The target is ribosome-binding factor A from Brockia lithotrophica.

Target sequence: MGKVRAMRVAEGIRREVGELLLRGVKDPRLKHFHVTRVEVSQDLSVARVHVGFLGPEAEEAAAFAALERAAGFFRSEVGKVLGLRHAPEIRFHLDPSARHSQRIQELLREVREEASASPGFAQDSQEPERGTFEEPHG

Starting minibinder sequence: QNYSERDRRVLASMELYGAEYLRQSKAQGIPITRNLLRRFEQLLFEERRDQGSSLPDRVVRRFHRRIERRLRAAQ

The predicted pose of the binder on its target:
């Protein structure tokens, strides 16, 4: 019973904070954040909002501090939109996986581009696993 | 504890890379090729280098083999 309510509130918070980060904030430093997950306590008193940062690394710490200072604004907007009489306290946490996610995305793109960059020949890539099973060409 | 702080950061970072690698490879339908596996292993060794970690090669390769098994099991 309480877990279902907390999950519904968490999903609402995820949507609303995500929209606020995209369109509802004036500070351009906050536009580099995206919500990765939200966890709400069973008594609905606290929401842990995990965010990733996709801006310049040198700006990350200052931007996150600005996000934390804005927690009251997010709490107020969430309460208003979700119709909550007592909105949860919003606590932001920086999710380190955004950097990792971006690097993997780049790796997979590079792998696909290497496979498609072959000329019109049916060359070495026509048997990729066998033709490249030598580790010397890493 | 056997690991330095730098080693622990690399271990944690490799786990995050592994999770994203598994998730995104599946989502995009990426075929498992020797090149894919080699490029991911290279990424893990680059992370160790960039963090200045002294993790043994065997630890990195064991992690890589573990992730490869999970990638193939998801096929």
């Amino acid at each position: 019973m309480g877990k279902v309510r907390a999950m519904r509130v968490a999903e609402g918070i995820r949507r609303e904070v995500g929209e606020l980060l995209l369109r509802g904030v004036k500070d351009p430093r906050l536009k580099h954040f995206h919500v990765t997950r939200v966890e709400v306590s069973q008594d609905l008193s606290v929401a842990r909002v995990h965010v990733g940062f996709l801006g310049p690394e040198a700006e990350e710490a200052a931007a996150f501090a600005a996000l934390e200072r804005a927690a009251g604004f997010f709490r107020s907007e969430v309460g208003k939109v979700l119709g909550l009489r007592h909105a949860p306290e919003i606590r932001f946490h920086l999710d380190p996986s955004a950097r990792h996610s971006q690097r993997i995305q780049e790796l997979l793109r590079e792998v696909r581009e290497e496979a498609s960059a072959s000329p019109g020949f049916a060359q070495d890539s026509q048997e990729p696993e066998r033709g490249t099973f030598e580790e010397p060409h890493g | 504890q056997n690991y330095s702080e730098r080693d622990r950061r690399v271990l944690a970072s490799m786990e995050l890379y592994g999770a994203e690698y598994l998730r995104q490879s599946k989502a995009q339908g990426i075929p498992i090729t020797r090149n894919l596996l080699r490029r991911f292993e290279q990424l893990l060794f680059e992370e160790r280098r960039d963090q200045g970690s002294s993790l043994p090669d065997r630890v990195v390769r064991r992690f890589h083999r573990r992730i490869e098994r999970r990638l193939r099991a998801a096929q």

Every structure and binding effect described here is a computational prediction, with no experimental measurement behind it.

The first variant, Q24F+R38M+R39L, is predicted to be strongly unfavorable for binding. In the starting design, Q24 on the first helix hydrogen-bonds to target S101 and Q105, while R39 on the second helix forms salt bridges with target E110 and E114. Binder R38 has no steady partner. Phenylalanine and leucine cannot supply those polar interactions, a plausible cost, but the variant has no reliable placement on the target. The starting sequence remains the working design.

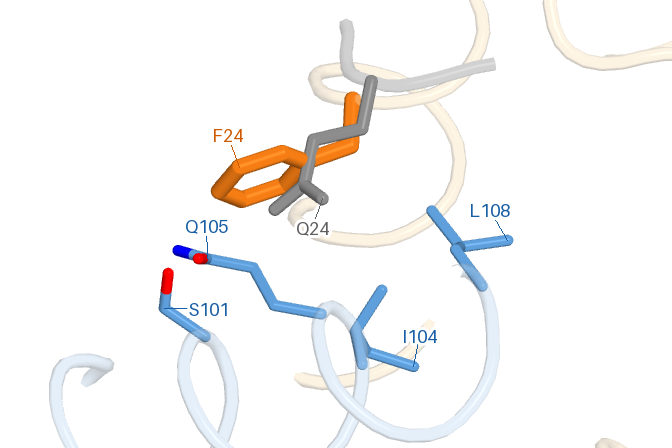
Q24F beside target S101, I104, Q105 and L108, with the old side chain gray, the new one orange and target residues blue. Dashes in these pictures mark polar contacts in a single prediction; the text goes by what most predictions agree on, which may be fewer bonds.

Within the binder, L16Y+I32K+L43I sharply decreases predicted affinity. Binder L16 rests against target P96 and H100, and binder L43 against target R103 and L107, while the binder's loop residue I32 makes no lasting contact. Enlarging one leucine and changing the other's branching may spoil the fit, although the variant's pose is too uncertain to tell.

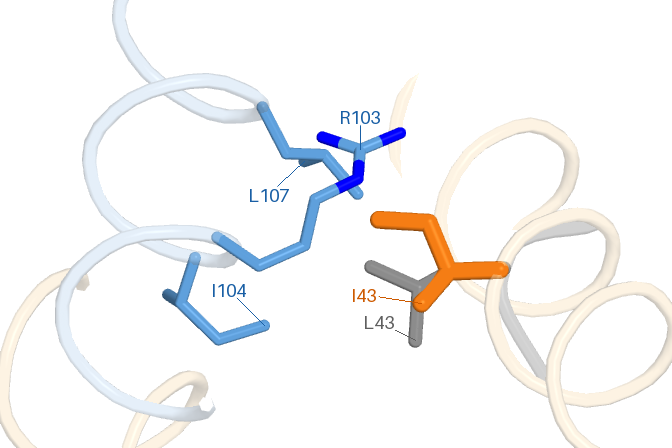
L43I near target R103, I104 and L107, overlaid on the earlier pose.

If L16Q alone is applied, predicted binding goes down. The glutamine still lies against target H100 but loses P96, and contacts along the binder's second helix rearrange. A polar amide probably suits the proline's nonpolar ring less well than leucine does, so L16 stays.

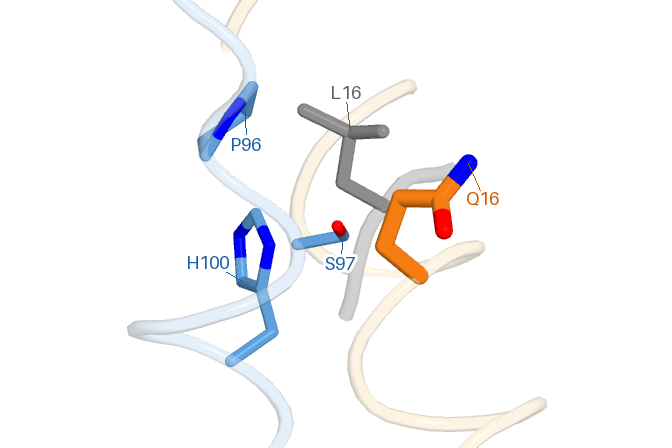
L16Q with target P96, S97 and H100.

With E20Y+R34I+N35I, predicted binding improves greatly. Binder E20 reaches only target S101 and I104. Tyrosine packs against both, extends to target L54, S97 and H100, and hydrogen-bonds to S97 and the F53 backbone. On the second helix, I34 meets target P128 in place of E129, and I35 gives up a hydrogen bond to target E114.

The binder also shifts, bringing its E5 into a salt bridge with target R37, though close to the like-charged E39, and its A12 against target T36. An aromatic ring spanning the target's loop and helix is an appealing explanation, but the substitutions arrive together and share the credit. This becomes the working design.

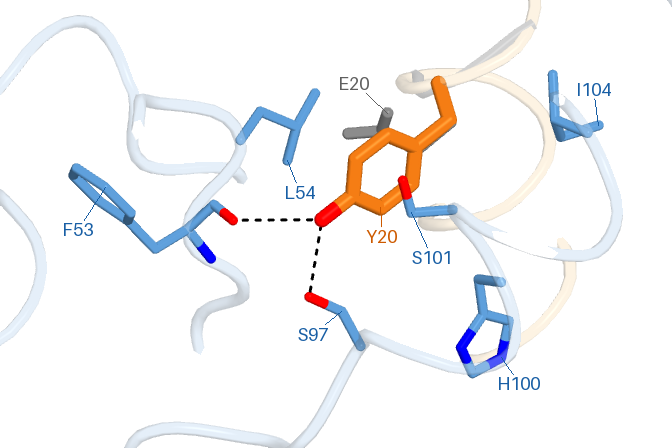
E20Y among target F53, L54, S97, H100, S101 and I104, with the old binder overlaid on the new pose.

Set against the working design, S13T+L16S+I34Y is predicted to be a much weaker binder, with no dependable pose. Binder S13 hydrogen-bonds to target H100, L16 now sits against target T36, S97 and H100, and I34 lies on target P128. Serine would fill little of the leucine's space, which fits the L16Q result, though the other substitutions may contribute.

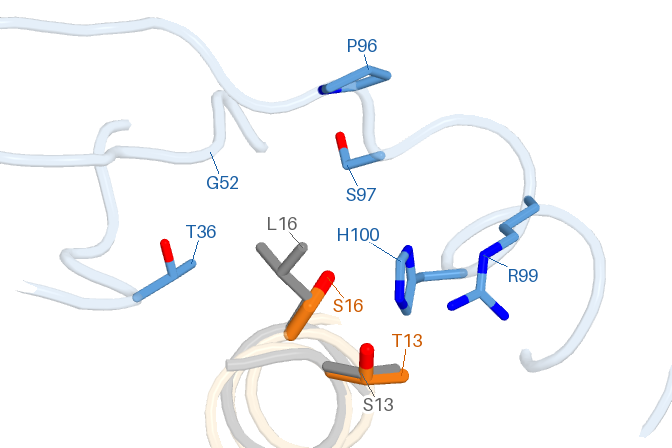
L16S and S13T near target T36, S97 and H100, overlaid on the earlier pose.

In this model, Y17W+A19I+L36I appears to leave the binder far worse at binding. Its Y17 hydrogen-bonds to target R99 and packs along H100, R103 and I104. Its A19 fits against target H34 and L54, and its L36 against target V111. Extra bulk at 17 and 19 could crowd these sites, but no trustworthy arrangement emerges to confirm it.

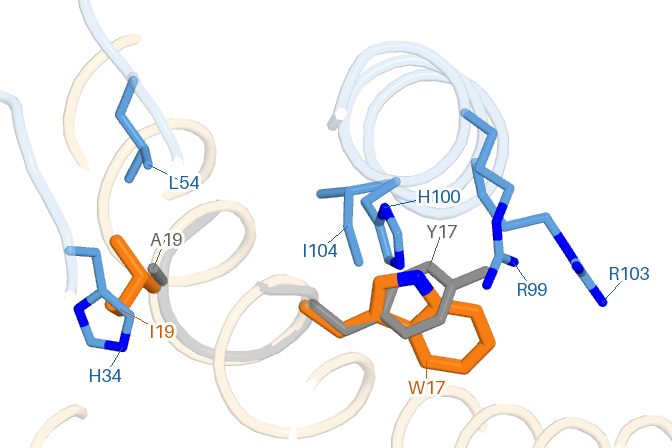
Y17W and A19I near target H34, L54, R99 and H100, overlaid on the earlier pose.

The computed effect of I34V is unfavorable for binding. The shorter side chain touches target F133 instead of P128, and binder I30 trades target R112 for L108. Both P128 and F133 lie in the target's probably flexible tail, and these swaps do not clearly explain the decline. I34 is retained.

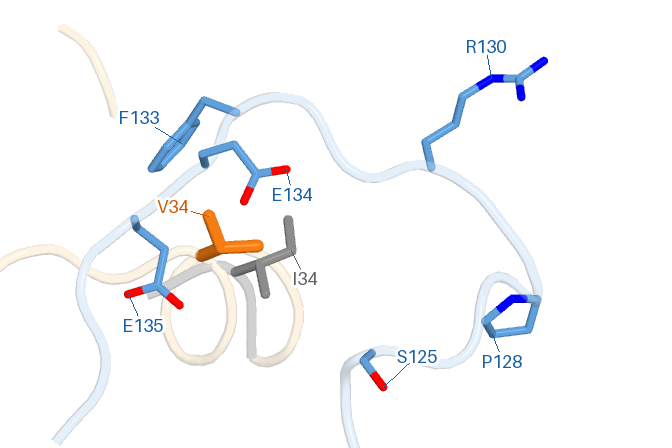
I34V near target P128, R130 and F133.

S13N+Y17F+Y20Q greatly lowers the binder's predicted affinity. N13 loses the hydrogen bond to target H100, and F17, lacking a hydroxyl, loses the one to target R99. Q20 contacts only target S101. The binder shifts and releases target T36 and R37. Thinner contact along the first helix is the likely cause, though no single substitution can be blamed.

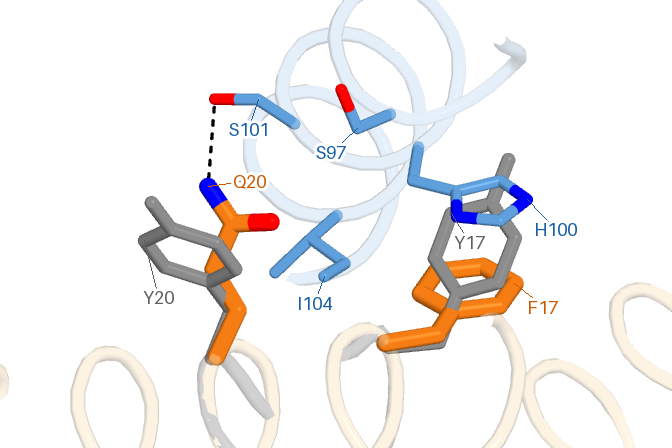
Y20Q and Y17F with target S97, H100, S101 and I104, with the old binder overlaid on the new pose.

If E15T is applied, binding is expected to fall steeply. Binder E15 forms a salt bridge with target R14 and a hydrogen bond with target H34, whereas the short, uncharged threonine only grazes H34 and V35. The binder's E5 also loses target R37, and its A19 loses target H34. Glutamate's reach and charge seem to secure this side of the interface, so it stays.

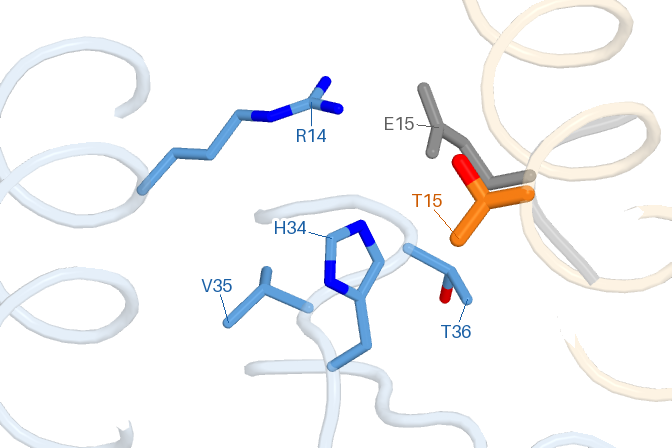
E15T beside target R14, H34, V35 and T36.

For Y20W+R39A+L43F, modelled binding deteriorates badly, and the binder's position becomes uncertain. Tryptophan enlarges the ring that spans target L54 and I104. Alanine removes binder R39's salt bridge to target E110 and its packing on L107, while phenylalanine adds bulk where binder L43 meets target R103 and L107. Any of these could be responsible.

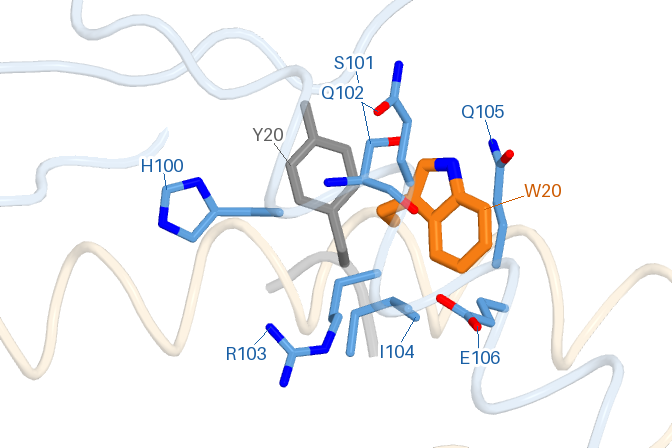
Y20W near target H100, S101 and I104, overlaid on the earlier pose.

The E46D variant is predicted to bind about as well as the working design. Binder E46, which forms a salt bridge with target R103 in the starting design, only brushes it in the present pose. The shorter aspartate has no steady contact, apparently at little cost. The working design keeps E46.

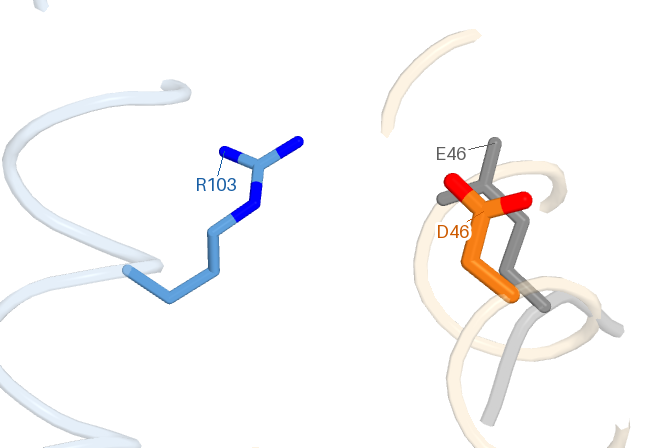
E46D with target R103.

R8E+A12S+Y20Q appears, in the model, to leave the binder much worse at binding, without a credible pose. Binder R8 scarcely meets target R37, and binder A12 rests on target T36. Glutamine at 20 again removes the ring's broad packing, a plausible contributor, though the charge reversal and added hydroxyl may also matter.

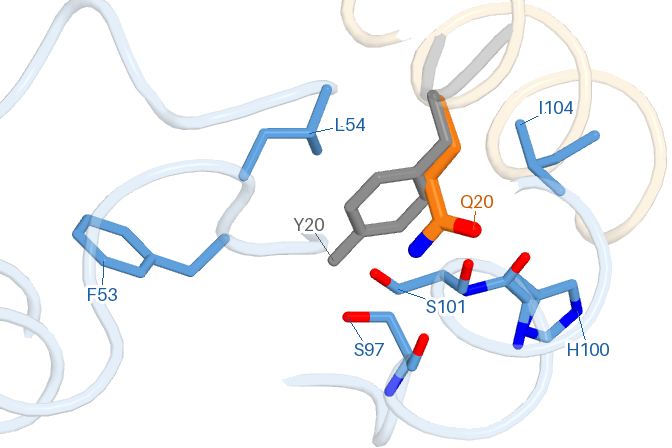
Y20Q among target F53, L54, S97, H100 and I104, overlaid on the earlier pose.

Y17L+Y20E+E47F comes out as strongly unfavorable for predicted binding. L17 keeps target H100 and I104 but loses R99 and R103. The restored E20 again reaches only target S101 and I104. F47 packs against target H100 and R103 at the price of the salt bridge to R99. As with S13N+Y17F+Y20Q, the binder shifts away from target T36 and R37, suggesting that the tyrosines at 17 and 20 help set its orientation.

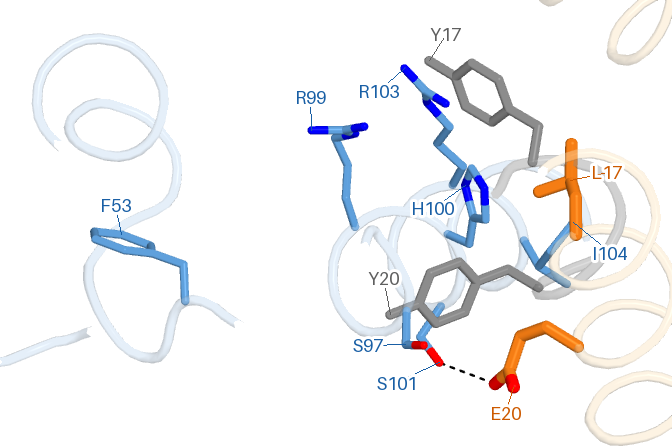
Y20E and Y17L with target F53, S97, R99, H100, S101 and I104.

On its own, Y20W increases predicted affinity. Tryptophan packs against target L54, H100, S101 and I104 and still hydrogen-bonds to S97, while binder Q24 regains a hydrogen bond to the target's S101 backbone. The bond to the target's F53 backbone disappears, so it seems dispensable, and the larger ring may simply fill the site better. This becomes the working design. The earlier decline with Y20W+R39A+L43F now points toward R39A, L43F or their combination with tryptophan.

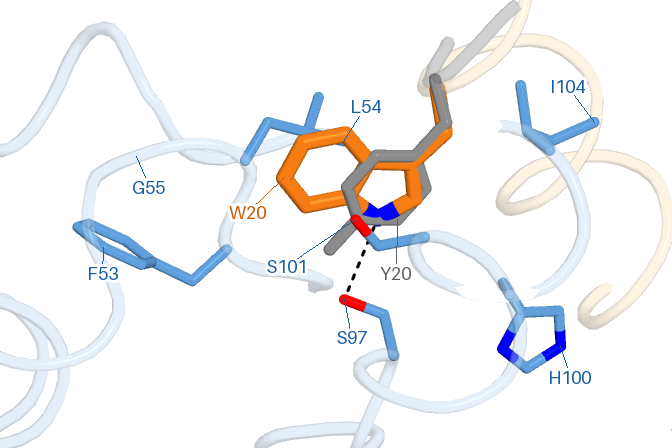
Y20W among target F53, L54, S97, H100, S101 and I104.

If R9K+L16H+Y17Q is applied, predicted binding drops sharply and no convincing complex forms. Binder R9 is marginal, just reaching target R37, but binder L16 and Y17 both pack against target H100. Making 16 polar and removing the ring at 17 probably weakens that packing, in line with earlier variants at these positions.

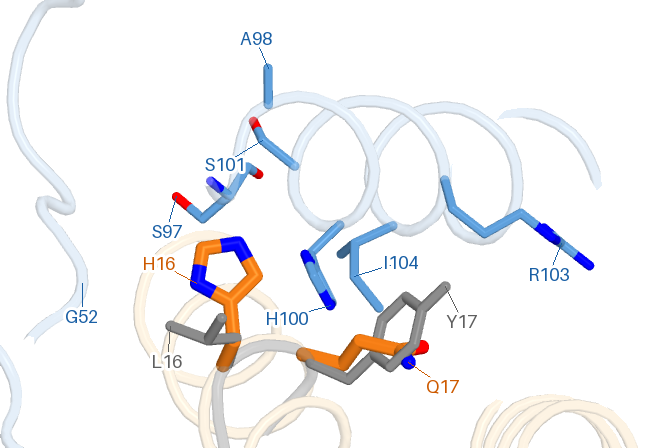
L16H and Y17Q near target S97, H100, R103 and I104, overlaid on the earlier pose.

With R8F+A12F+I35V, computed binding deteriorates greatly. F8 only skims target E39, and V35, like isoleucine, hardly engages target V111 and E114. F12 packs on target R37 where alanine lay against T36. The binder shifts, losing its E5 and E15 salt bridges to target R37 and R14, and its R23 hydrogen bond to the target's L54 backbone. A large ring at 12 may wedge the helix away, though that substitution is not isolated.

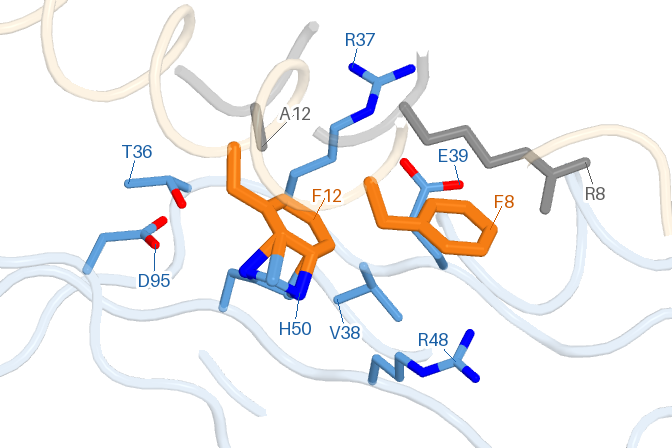
A12F and R8F near target T36, R37 and E39.

The best design overall carries E20W+R34I+N35I relative to the start. It is predicted to bind far better, with a confidently modelled interface.

Final sequence: QNYSERDRRVLASMELYGAWYLRQSKAQGIPITIILLRRFEQLLFEERRDQGSSLPDRVVRRFHRRIERRLRAAQ

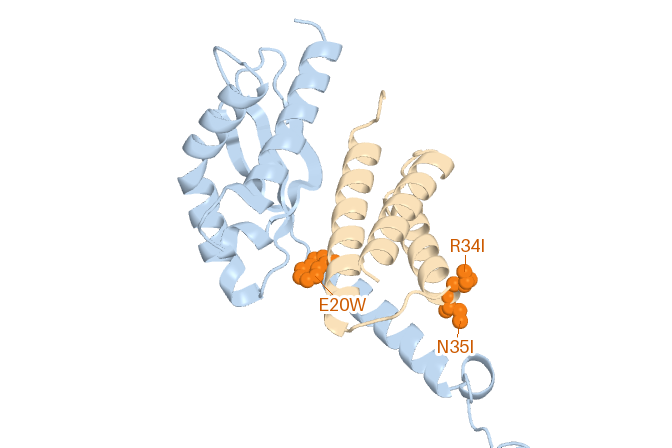
The final complex, with the target pale blue, the binder pale orange and side chains differing from the start as orange spheres.

The predictions favor a binder whose first helix spans the target's H34, T36 and L54 on one side and its H100 to I104 helical surface on the other. Single substitutions give the clearest guidance: a large aromatic at binder position 20, with tryptophan ahead of tyrosine, and a long acidic side chain at 15 for target R14 and H34. Leucine is preferred to glutamine at 16, and isoleucine to valine at 34, while position 46 tolerates a shorter acid.

With less direct support, the predictions favor keeping binder Y17 against target R99 and H100, small residues at 12 and 19, and hydrogen-bonding side chains at 13 and 24. On the second helix, binder L36, F40 and L43 cover target V111, I104 and L107, while binder R39 pairs with target E110 and E114, and binder E47 with target R99. The changes to avoid are shortening and neutralizing 15, making 16 polar and, more tentatively, removing the rings at 17 or 20, adding bulk at 12 or 19, or stripping the charge from 39.